The target is a PilZ domain-containing protein with this sequence: MDEINERRQRQRVIVDQDSATVFRLSCDGAPMHVRDVSLDGFAMQAATAPDARHEFAFRLEHSRLPGVITGRAQVVNYARGVTADSGVAGCRILSVDGDGGEMLAQWLSEHVTRVASLPLTADEARHIVAGPSLV

The starting antibody Fv, its heavy chain (HC) and light chain (LC) each numbered sequentially: VH: EVQLVQSGAEVKKPGSSVKVSCKASGGRFSNYDISWVRQAPGQGLEWMGVIRPIFGKTNYAQKFQGRVTITADESTSTAYMELSSLRSEDTAVYYCARSPVTKKQFDYWGQGTLVTVSS VL: NFMLTQPHSVSESPGKTVTISCTRSSGSIGDNYVQWYQQRPGSAPTTVIYENSRRPSGVPDRFSGSIDSSSNSASLTISGLKTEDEADYYCQSIDTSLARKVFGGGTKLTVL

The predicted pose of the binder on its target:
Amino acid sequence: MDEINERRQRQRVIVDQDSATVFRLSCDGAPMHVRDVSLDGFAMQAATAPDARHEFAFRLEHSRLPGVITGRAQVVNYARGVTADSGVAGCRILSVDGDGGEMLAQWLSEHVTRVASLPLTADEARHIVAGPSLV
Amino acid sequence: EVQLVQSGAEVKKPGSSVKVSCKASGGRFSNYDISWVRQAPGQGLEWMGVIRPIFGKTNYAQKFQGRVTITADESTSTAYMELSSLRSEDTAVYYCARSPVTKKQFDYWGQGTLVTVSS
Amino acid sequence: NFMLTQPHSVSESPGKTVTISCTRSSGSIGDNYVQWYQQRPGSAPTTVIYENSRRPSGVPDRFSGSIDSSSNSASLTISGLKTEDEADYYCQSIDTSLARKVFGGGTKLTVL
């Protein structure tokens, strides 16, 4: 059963919705601008293409919710942007420390509920977050 | 390329029903809520209801409850709006509009379908 | 449930600034994001403002949106008016208790 592989294709949640940063990301201690987050990965702004398969420690914080999510991630692709510093590095999450996986699901569900087109129940928000990519 | 294409204009008699289609292209159909919005001649926009295909949920404005049915066929990426017991005041342009499930705006609109109800 | 009330019409000269109001009848305007749509005659509406104040790509920065909790209203402001801005404008919000989208009555903008 490839439930782990299906989770790699989880719903990407756009977290950069205005000038205020809802999620704060750092990679090996360096702050990074995160564009979207899923249960199995994230995309971050990168002016230059990182080494393919580069592994790093990540730290993720939420502007309103307590706690810190830490783990390891790996660069898997890069898309050059329209301008010099608008490129995006796609990363997969290799591991999450402690209960960070449940915490990430809760953070993403709260965010999806906040931005939803029409109200979602808590179960519906969890279904969207845990489900396959809708894009 | 995102596109919402609606069925053609219809002329109906009072008391009959009309069913308007809205075929979506671009993106995954289940990513979007599909709303129906109508506009009578010289009047404003009036939200009629919505379908959320990912969960099969519908919700209707009170004014249309009991007369409107919104459905979707995910295999053809098509939403439908059926309005029954038509009256002359139902003469309007009927639009479909979509919203990503995770965004509050209508990002694309169909071209509109004129439904004329006359004796 | 609530209503969104807009003036029926506004007019102003090219180059000037106009503000179109959208007043929520009950509950707080800040409870949900407000969108603004422009509709030219014979055309479907298009988004000019979403999430209170954000512009879609391609919408000029002379279009701006804001909300004001003291008057319980949203505003669309168009500066440097051009004749092509002549259109109907609708605000829209969400009634979360009824899970319904709500439009304002619309405002006809005339550029004289």

All structures and outcomes described here were predicted rather than measured, and may not reflect real binding.

## Variant 1: HC I54F

HC Ile54, in CDR-H2, rested against target Leu134. Our model estimated that replacing it with phenylalanine greatly boosted binding, making this the best design so far. The ring packed against target His127 and Ile128, while neighboring HC Phe55 traded His127 for Leu120, and HC Arg52 lost a hydrogen bond to the target's Leu118 backbone. A broad aromatic face probably covered this helix better than a branched side chain could.

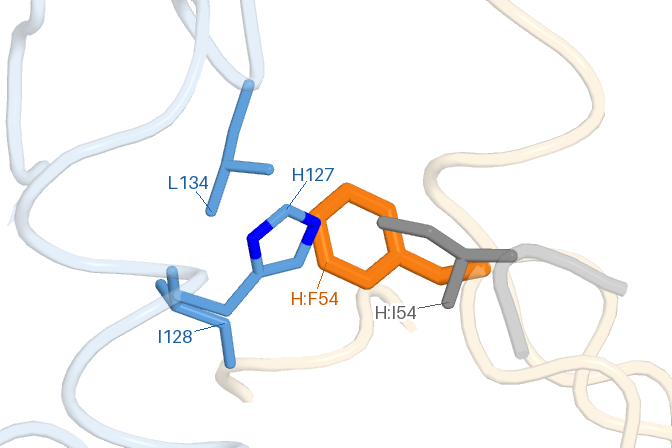
HC I54F beside target His127, Ile128 and Leu134, with the old side chain gray, the new one orange and target residues blue. Only one of the repeated predictions is pictured each time, with dashes for its possible hydrogen bonds; some don't hold up in repeat predictions, and the text doesn't count them.

## Variant 2: HC F55L

HC Phe55, also in CDR-H2, lay against target Leu120, Glu124 and Ile128. The F55L variant was built from the best design so far and was predicted to be much the weaker binder. Of those partners, leucine kept only Glu124. Although hydrophobic, it apparently lacked the reach to cover the two nonpolar side chains.

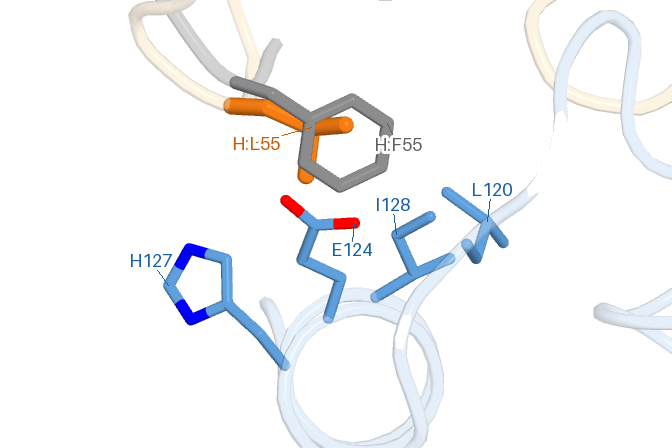
HC F55L with target Leu120, Glu124, His127 and Ile128.

## Variant 3: HC T102W

Tryptophan replaced HC Thr102, a CDR-H3 residue nestled among target Val112, Ile128 and Leu134. In silico, affinity declined sharply relative to the best design so far. The variant could not be placed reliably on the target, so its contacts were unknown, but the indole may have been too bulky for the space.

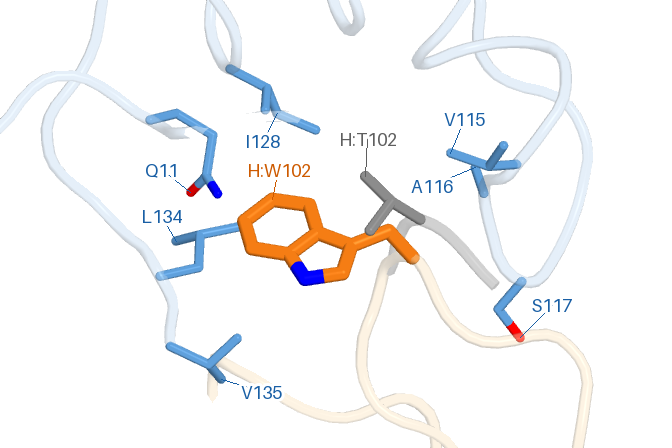
HC T102W with target residues including Val115, Ala116, Ile128 and Leu134.

## Variant 4: HC Y32H + HC F54I + LC Y50P

HC Phe54, which touched target His127 and Ile128, reverted to isoleucine. The other substitutions replaced HC Tyr32 in CDR-H1 and LC Tyr50 in the framework, neither in steady contact with the target. Predicted binding worsened greatly. HC Ile54 only grazed His127, HC Phe55 shifted from Leu120 back to His127, and the histidine and proline found no lasting partners. Losing the ring was a plausible cause, given variant 1, although the other substitutions may have contributed.

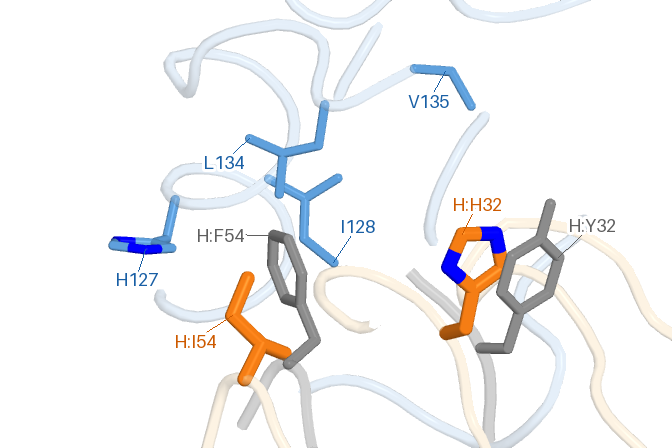
HC F54I and HC Y32H with target His127, Ile128, Leu134 and Val135.

## Variant 5: HC T102Q

Glutamine replaced HC Thr102 at its contact with target Val112, Ile128 and Leu134. This variant was predicted to bind far worse than the best design so far, and no dependable binding geometry emerged. A long polar amide would probably be poorly accommodated among these nonpolar side chains, suggesting that polarity mattered here as well as size.

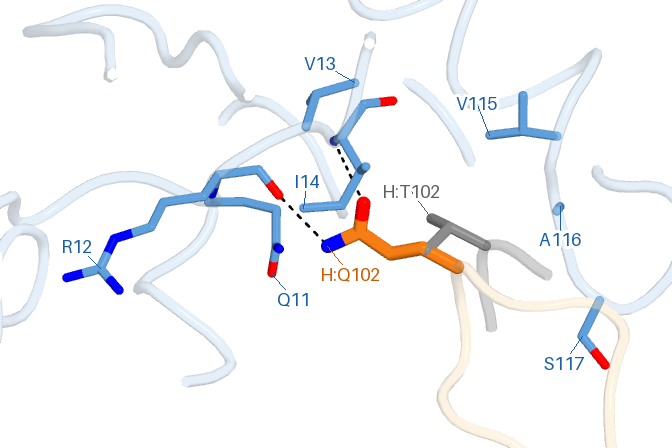
HC T102Q with target residues including Gln11, Val115, Ala116 and Ser117.

## Variant 6: HC F55Y + LC Y33N + LC R54A

HC Phe55 contacted target Leu120, Glu124 and Ile128. LC Tyr33 in CDR-L1 hydrogen-bonded to target Arg114, and LC Arg54 in CDR-L2 formed a salt bridge with target Asp18. Our model estimated that substituting all three greatly diminished binding. The resulting complex was too uncertain to interpret, and the cost of adding a hydroxyl to the ring could not be separated from that of altering the polar LC contacts.

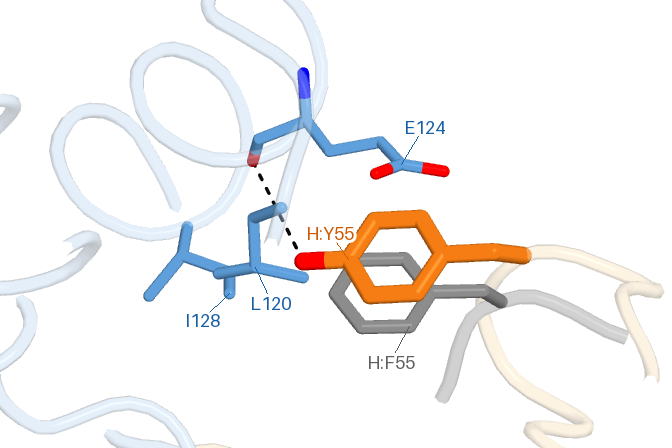
HC F55Y with target Leu120, Glu124 and Ile128.

## Variant 7: HC T102L + LC Y33L + LC R100S

HC Thr102 touched target Val112, Ile128 and Leu134, LC Tyr33 hydrogen-bonded to target Arg114, and LC Arg100 in CDR-L3 brushed target Leu118. Built from the best design so far, this variant was the stronger predicted binder, and all three substitutions were carried forward.

HC Leu102 kept the threonine's partners and added target Gln11. LC Leu33 gave up the hydrogen bond, LC Ser100 remained peripheral, and HC Arg52 and LC Arg54 gained bonds to the target backbone at Leu118 and Gln17, respectively. A medium-sized aliphatic residue plausibly suited the nonpolar patch, although its contribution was not isolated.

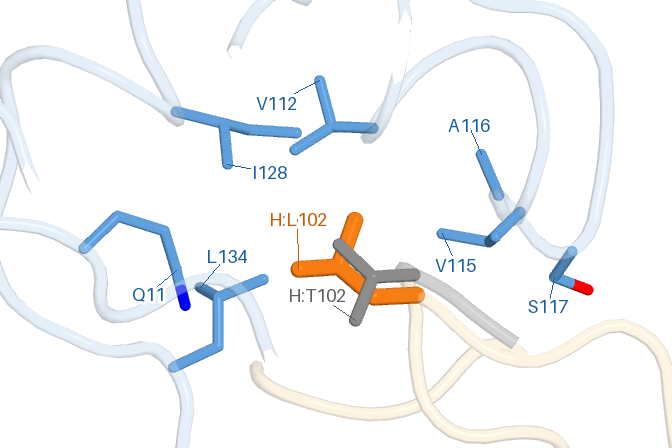
HC T102L with target residues including Gln11, Val112, Ile128 and Leu134.

## Variant 8: HC F55K + HC V101W

HC Phe55 covered target Leu120, Glu124 and Ile128, while HC Val101 in CDR-H3 paired backbone to backbone with target Ser117 and touched Leu134. In silico, the variant's affinity fell far below that of the best design so far. Its position on the target was unresolved. Lysine may have brought charge onto a partly nonpolar surface, or tryptophan may have crowded the backbone pairing.

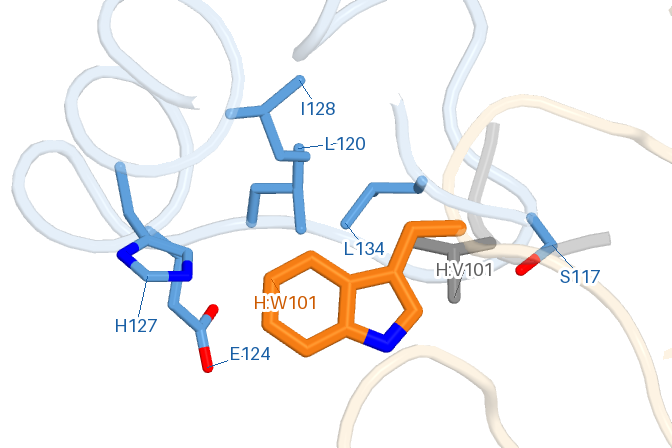
HC V101W with target residues including Ser117, Leu120, Ile128 and Leu134.

## Variant 9: LC L33Y + LC I94T

LC Leu33, which grazed target Arg114, returned to tyrosine. Threonine replaced LC Ile94 in CDR-L3, which lightly touched target Ser117, Leu118 and Pro119. Predicted binding improved, and this became the best design so far.

Both new residues made only glancing contacts. Elsewhere, LC Glu51 gained packing and a hydrogen bond with target Gln17, and HC Leu102 reached target Ala116, although LC Lys101 lost a bond to target Ser117. The benefit may have been indirect, and the contacts did not show which substitution supplied it.

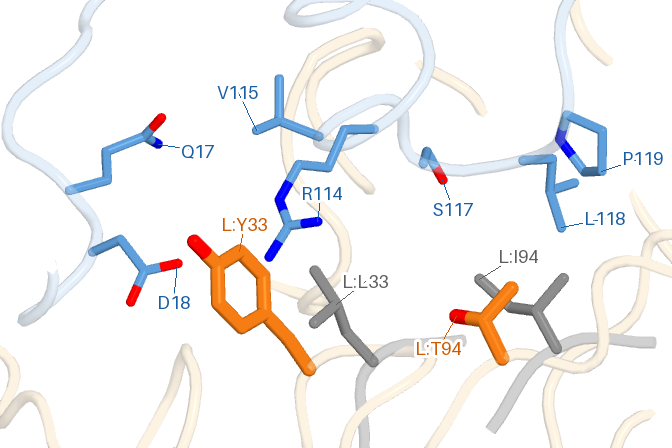
LC I94T and LC L33Y with target residues including Gln17, Arg114, Ser117 and Leu118.

## Variant 10: HC R52Y

HC Arg52 in CDR-H2 hydrogen-bonded to the backbone of target Leu118 and Pro119 and leaned against Leu118. The R52Y variant was predicted to bind far worse than the best design so far. Tyrosine contacted Leu118 and Leu120 but made neither hydrogen bond, and HC Phe54 lost target Ile128. Extra packing apparently could not replace a guanidinium group donating to backbone carbonyls.

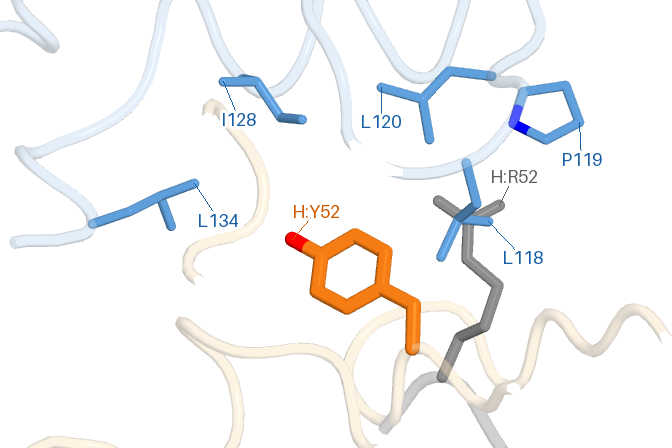
HC R52Y with target residues including Leu118, Pro119 and Leu120.

## Variant 11: HC F54D

HC Phe54 now lay across target His127, Ile128 and Leu134. Our model estimated that F54D greatly diminished binding. Aspartate kept only a faint contact with Leu134, and HC Phe55 lost target Leu120. A short, charged side chain probably left this largely nonpolar surface uncovered while being costly to desolvate.

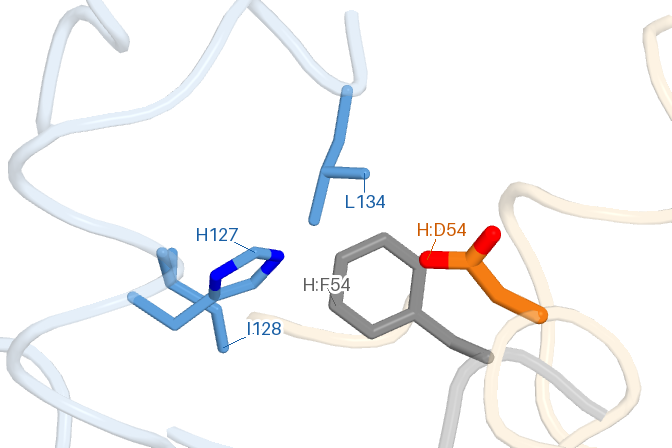
HC F54D with target His127, Ile128 and Leu134.

## Variant 12: HC R52K + HC L102W + LC Y33R

HC Arg52 held the target backbone at Leu118 and Pro119, HC Leu102 sat among target Val112, Ala116, Ile128 and Leu134, and LC Tyr33 skirted target Gln17, Asp18 and Val115. Made from the best design so far, the variant was predicted to be a far weaker binder. No trustworthy arrangement of the complex emerged. Tryptophan at HC 102 had been unfavorable alone and may have sufficed to cause the decline.

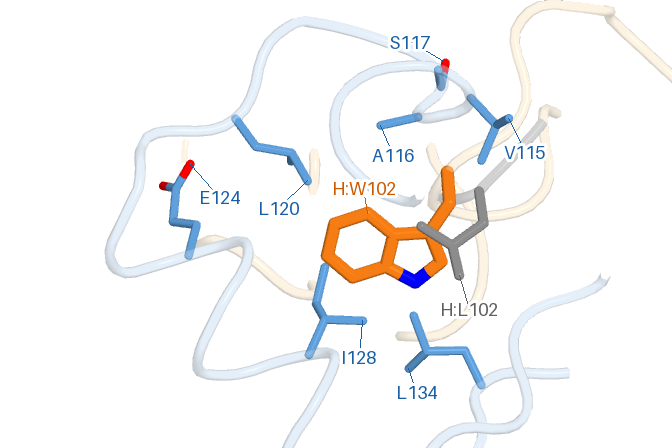
HC L102W, laid onto the earlier design's pose, with target residues including Ala116, Ile128 and Leu134.

## Variant 13: LC Y33F

This substitution removed the hydroxyl from LC Tyr33, which only brushed target Gln17, Asp18 and Val115. In silico, affinity was on par with the best design so far, and tyrosine was retained. Phenylalanine packed against Gln17, while LC Glu51 and LC Arg54 lost their hydrogen bonds to that residue. The changes may have offset one another, or this edge of the interface may have contributed little.

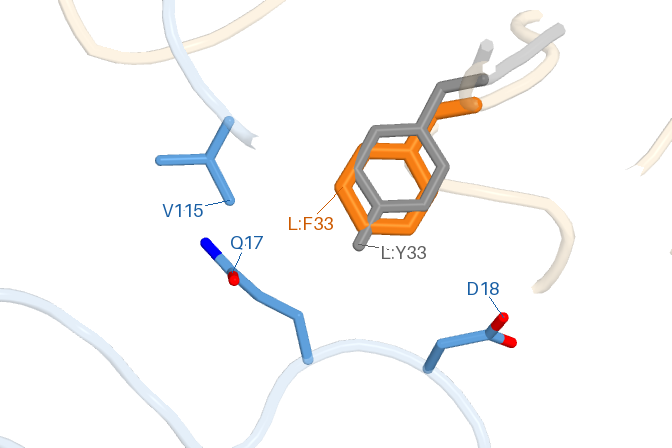
LC Y33F with target Gln17, Asp18 and Val115.

## Variant 14: HC N31K + HC R52N + LC Y33H

HC Asn31 in CDR-H1 touched target Leu134, HC Arg52 bonded to the target backbone at Leu118 and Pro119, and LC Tyr33 lay loosely beside target Gln17. Computed binding worsened greatly with these substitutions. HC Lys31 kept its Leu134 contact and LC His33 hydrogen-bonded to the Gln17 backbone, but HC Asn52 merely packed against Leu118. Loss of the arginine's hydrogen bonds was the likeliest explanation, as in variant 10, though it was not isolated here.

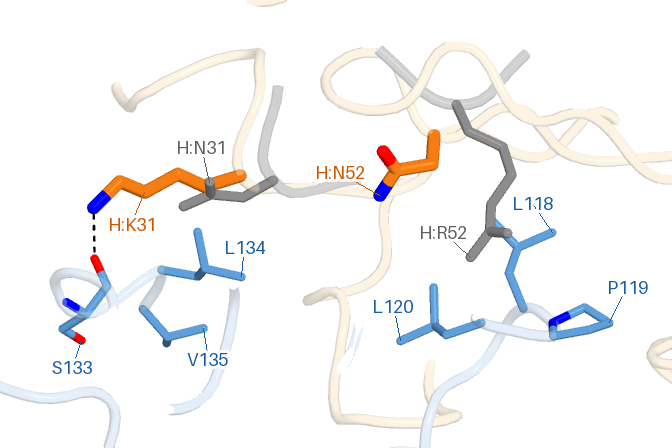
HC R52N and HC N31K with target residues including Leu118, Pro119 and Leu134.

## Variant 15: HC F54K + HC S99Y

HC Phe54 covered target His127, Ile128 and Leu134, whereas HC Ser99 in CDR-H3 just reached target Ser117. The variant was expected to bind far worse than the best design so far, and its contacts could not be assigned with confidence. Exchanging the ring for a charge may have been costly, as with aspartate, and tyrosine may also have crowded CDR-H3.

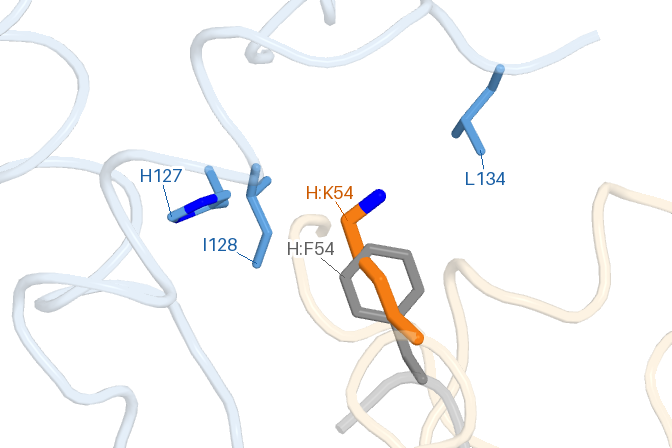
HC F54K with target His127, Ile128 and Leu134.

## Variant 16: HC R52I + HC F54Y + LC R54H

HC Arg52 bonded to the target backbone at Leu118 and Pro119, as LC Arg54 did at Asp16 and Gln17. HC Phe54 rested on target His127, Ile128 and Leu134. Our model estimated that the three substitutions diminished binding, though less severely than the other replacements of HC Arg52. HC Tyr54 preserved the ring's contacts, but HC Ile52 only packed against Leu118, and LC His54 scarcely reached target Gln17 and Asp18. The missing backbone hydrogen bonds probably contributed, but the contacts did not explain the milder decline.

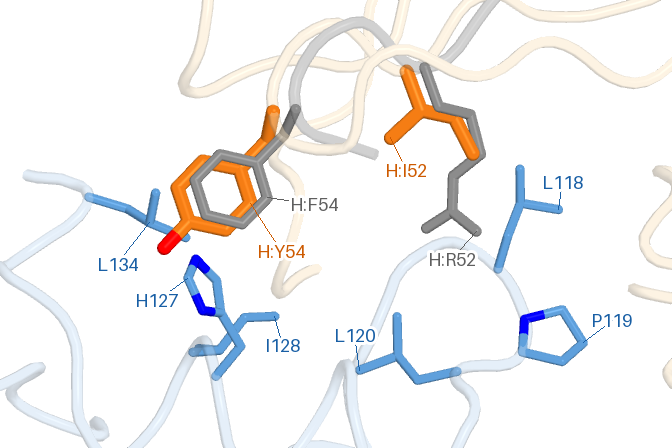
HC F54Y and HC R52I with target residues including Leu118, Pro119, His127 and Ile128.

## What the predictions favor

Variant 9 was the best design overall and was predicted to bind far better than the starting Fv. It carried HC I54F + HC T102L + LC I94T + LC R100S, with LC Tyr33 restored.

Its sequence: VH: EVQLVQSGAEVKKPGSSVKVSCKASGGRFSNYDISWVRQAPGQGLEWMGVIRPFFGKTNYAQKFQGRVTITADESTSTAYMELSSLRSEDTAVYYCARSPVLKKQFDYWGQGTLVTVSS VL: NFMLTQPHSVSESPGKTVTISCTRSSGSIGDNYVQWYQQRPGSAPTTVIYENSRRPSGVPDRFSGSIDSSSNSASLTISGLKTEDEADYYCQSTDTSLASKVFGGGTKLTVL

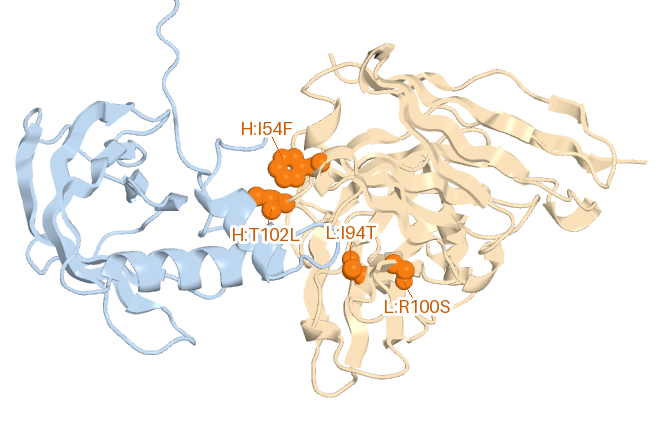
The whole final complex, with the target pale blue, the binder pale orange and side chains that differ from the start as orange spheres.

The predictions favor a binder that covers the target's nonpolar surface around Ile128 and Leu134 while hydrogen-bonding to the loop from Ala116 to Pro119. Phenylalanines at HC 54 and HC 55 supply much of that cover, and single substitutions support both. HC 102 appears to suit a moderately sized side chain such as leucine, although leucine was tested only in combination.

Along the loop, the predictions favor arginine at HC 52 for its bonds to the target backbone. The modelled interface also includes HC Asp33 and the HC Val101 backbone at target Ser117, HC Lys104 at the backbone of target Arg114 and Ala116, and a salt bridge from HC Lys57 to target Glu124. LC Glu51 and LC Arg54 add polar contacts at target Gln17, where LC 33 accepts either tyrosine or phenylalanine.

The changes to avoid are loss of the ring at HC 54 or HC 55, charge on the nonpolar patch, tryptophan or glutamine at HC 102, and any trade of the hydrogen bonds of HC Arg52 for packing alone.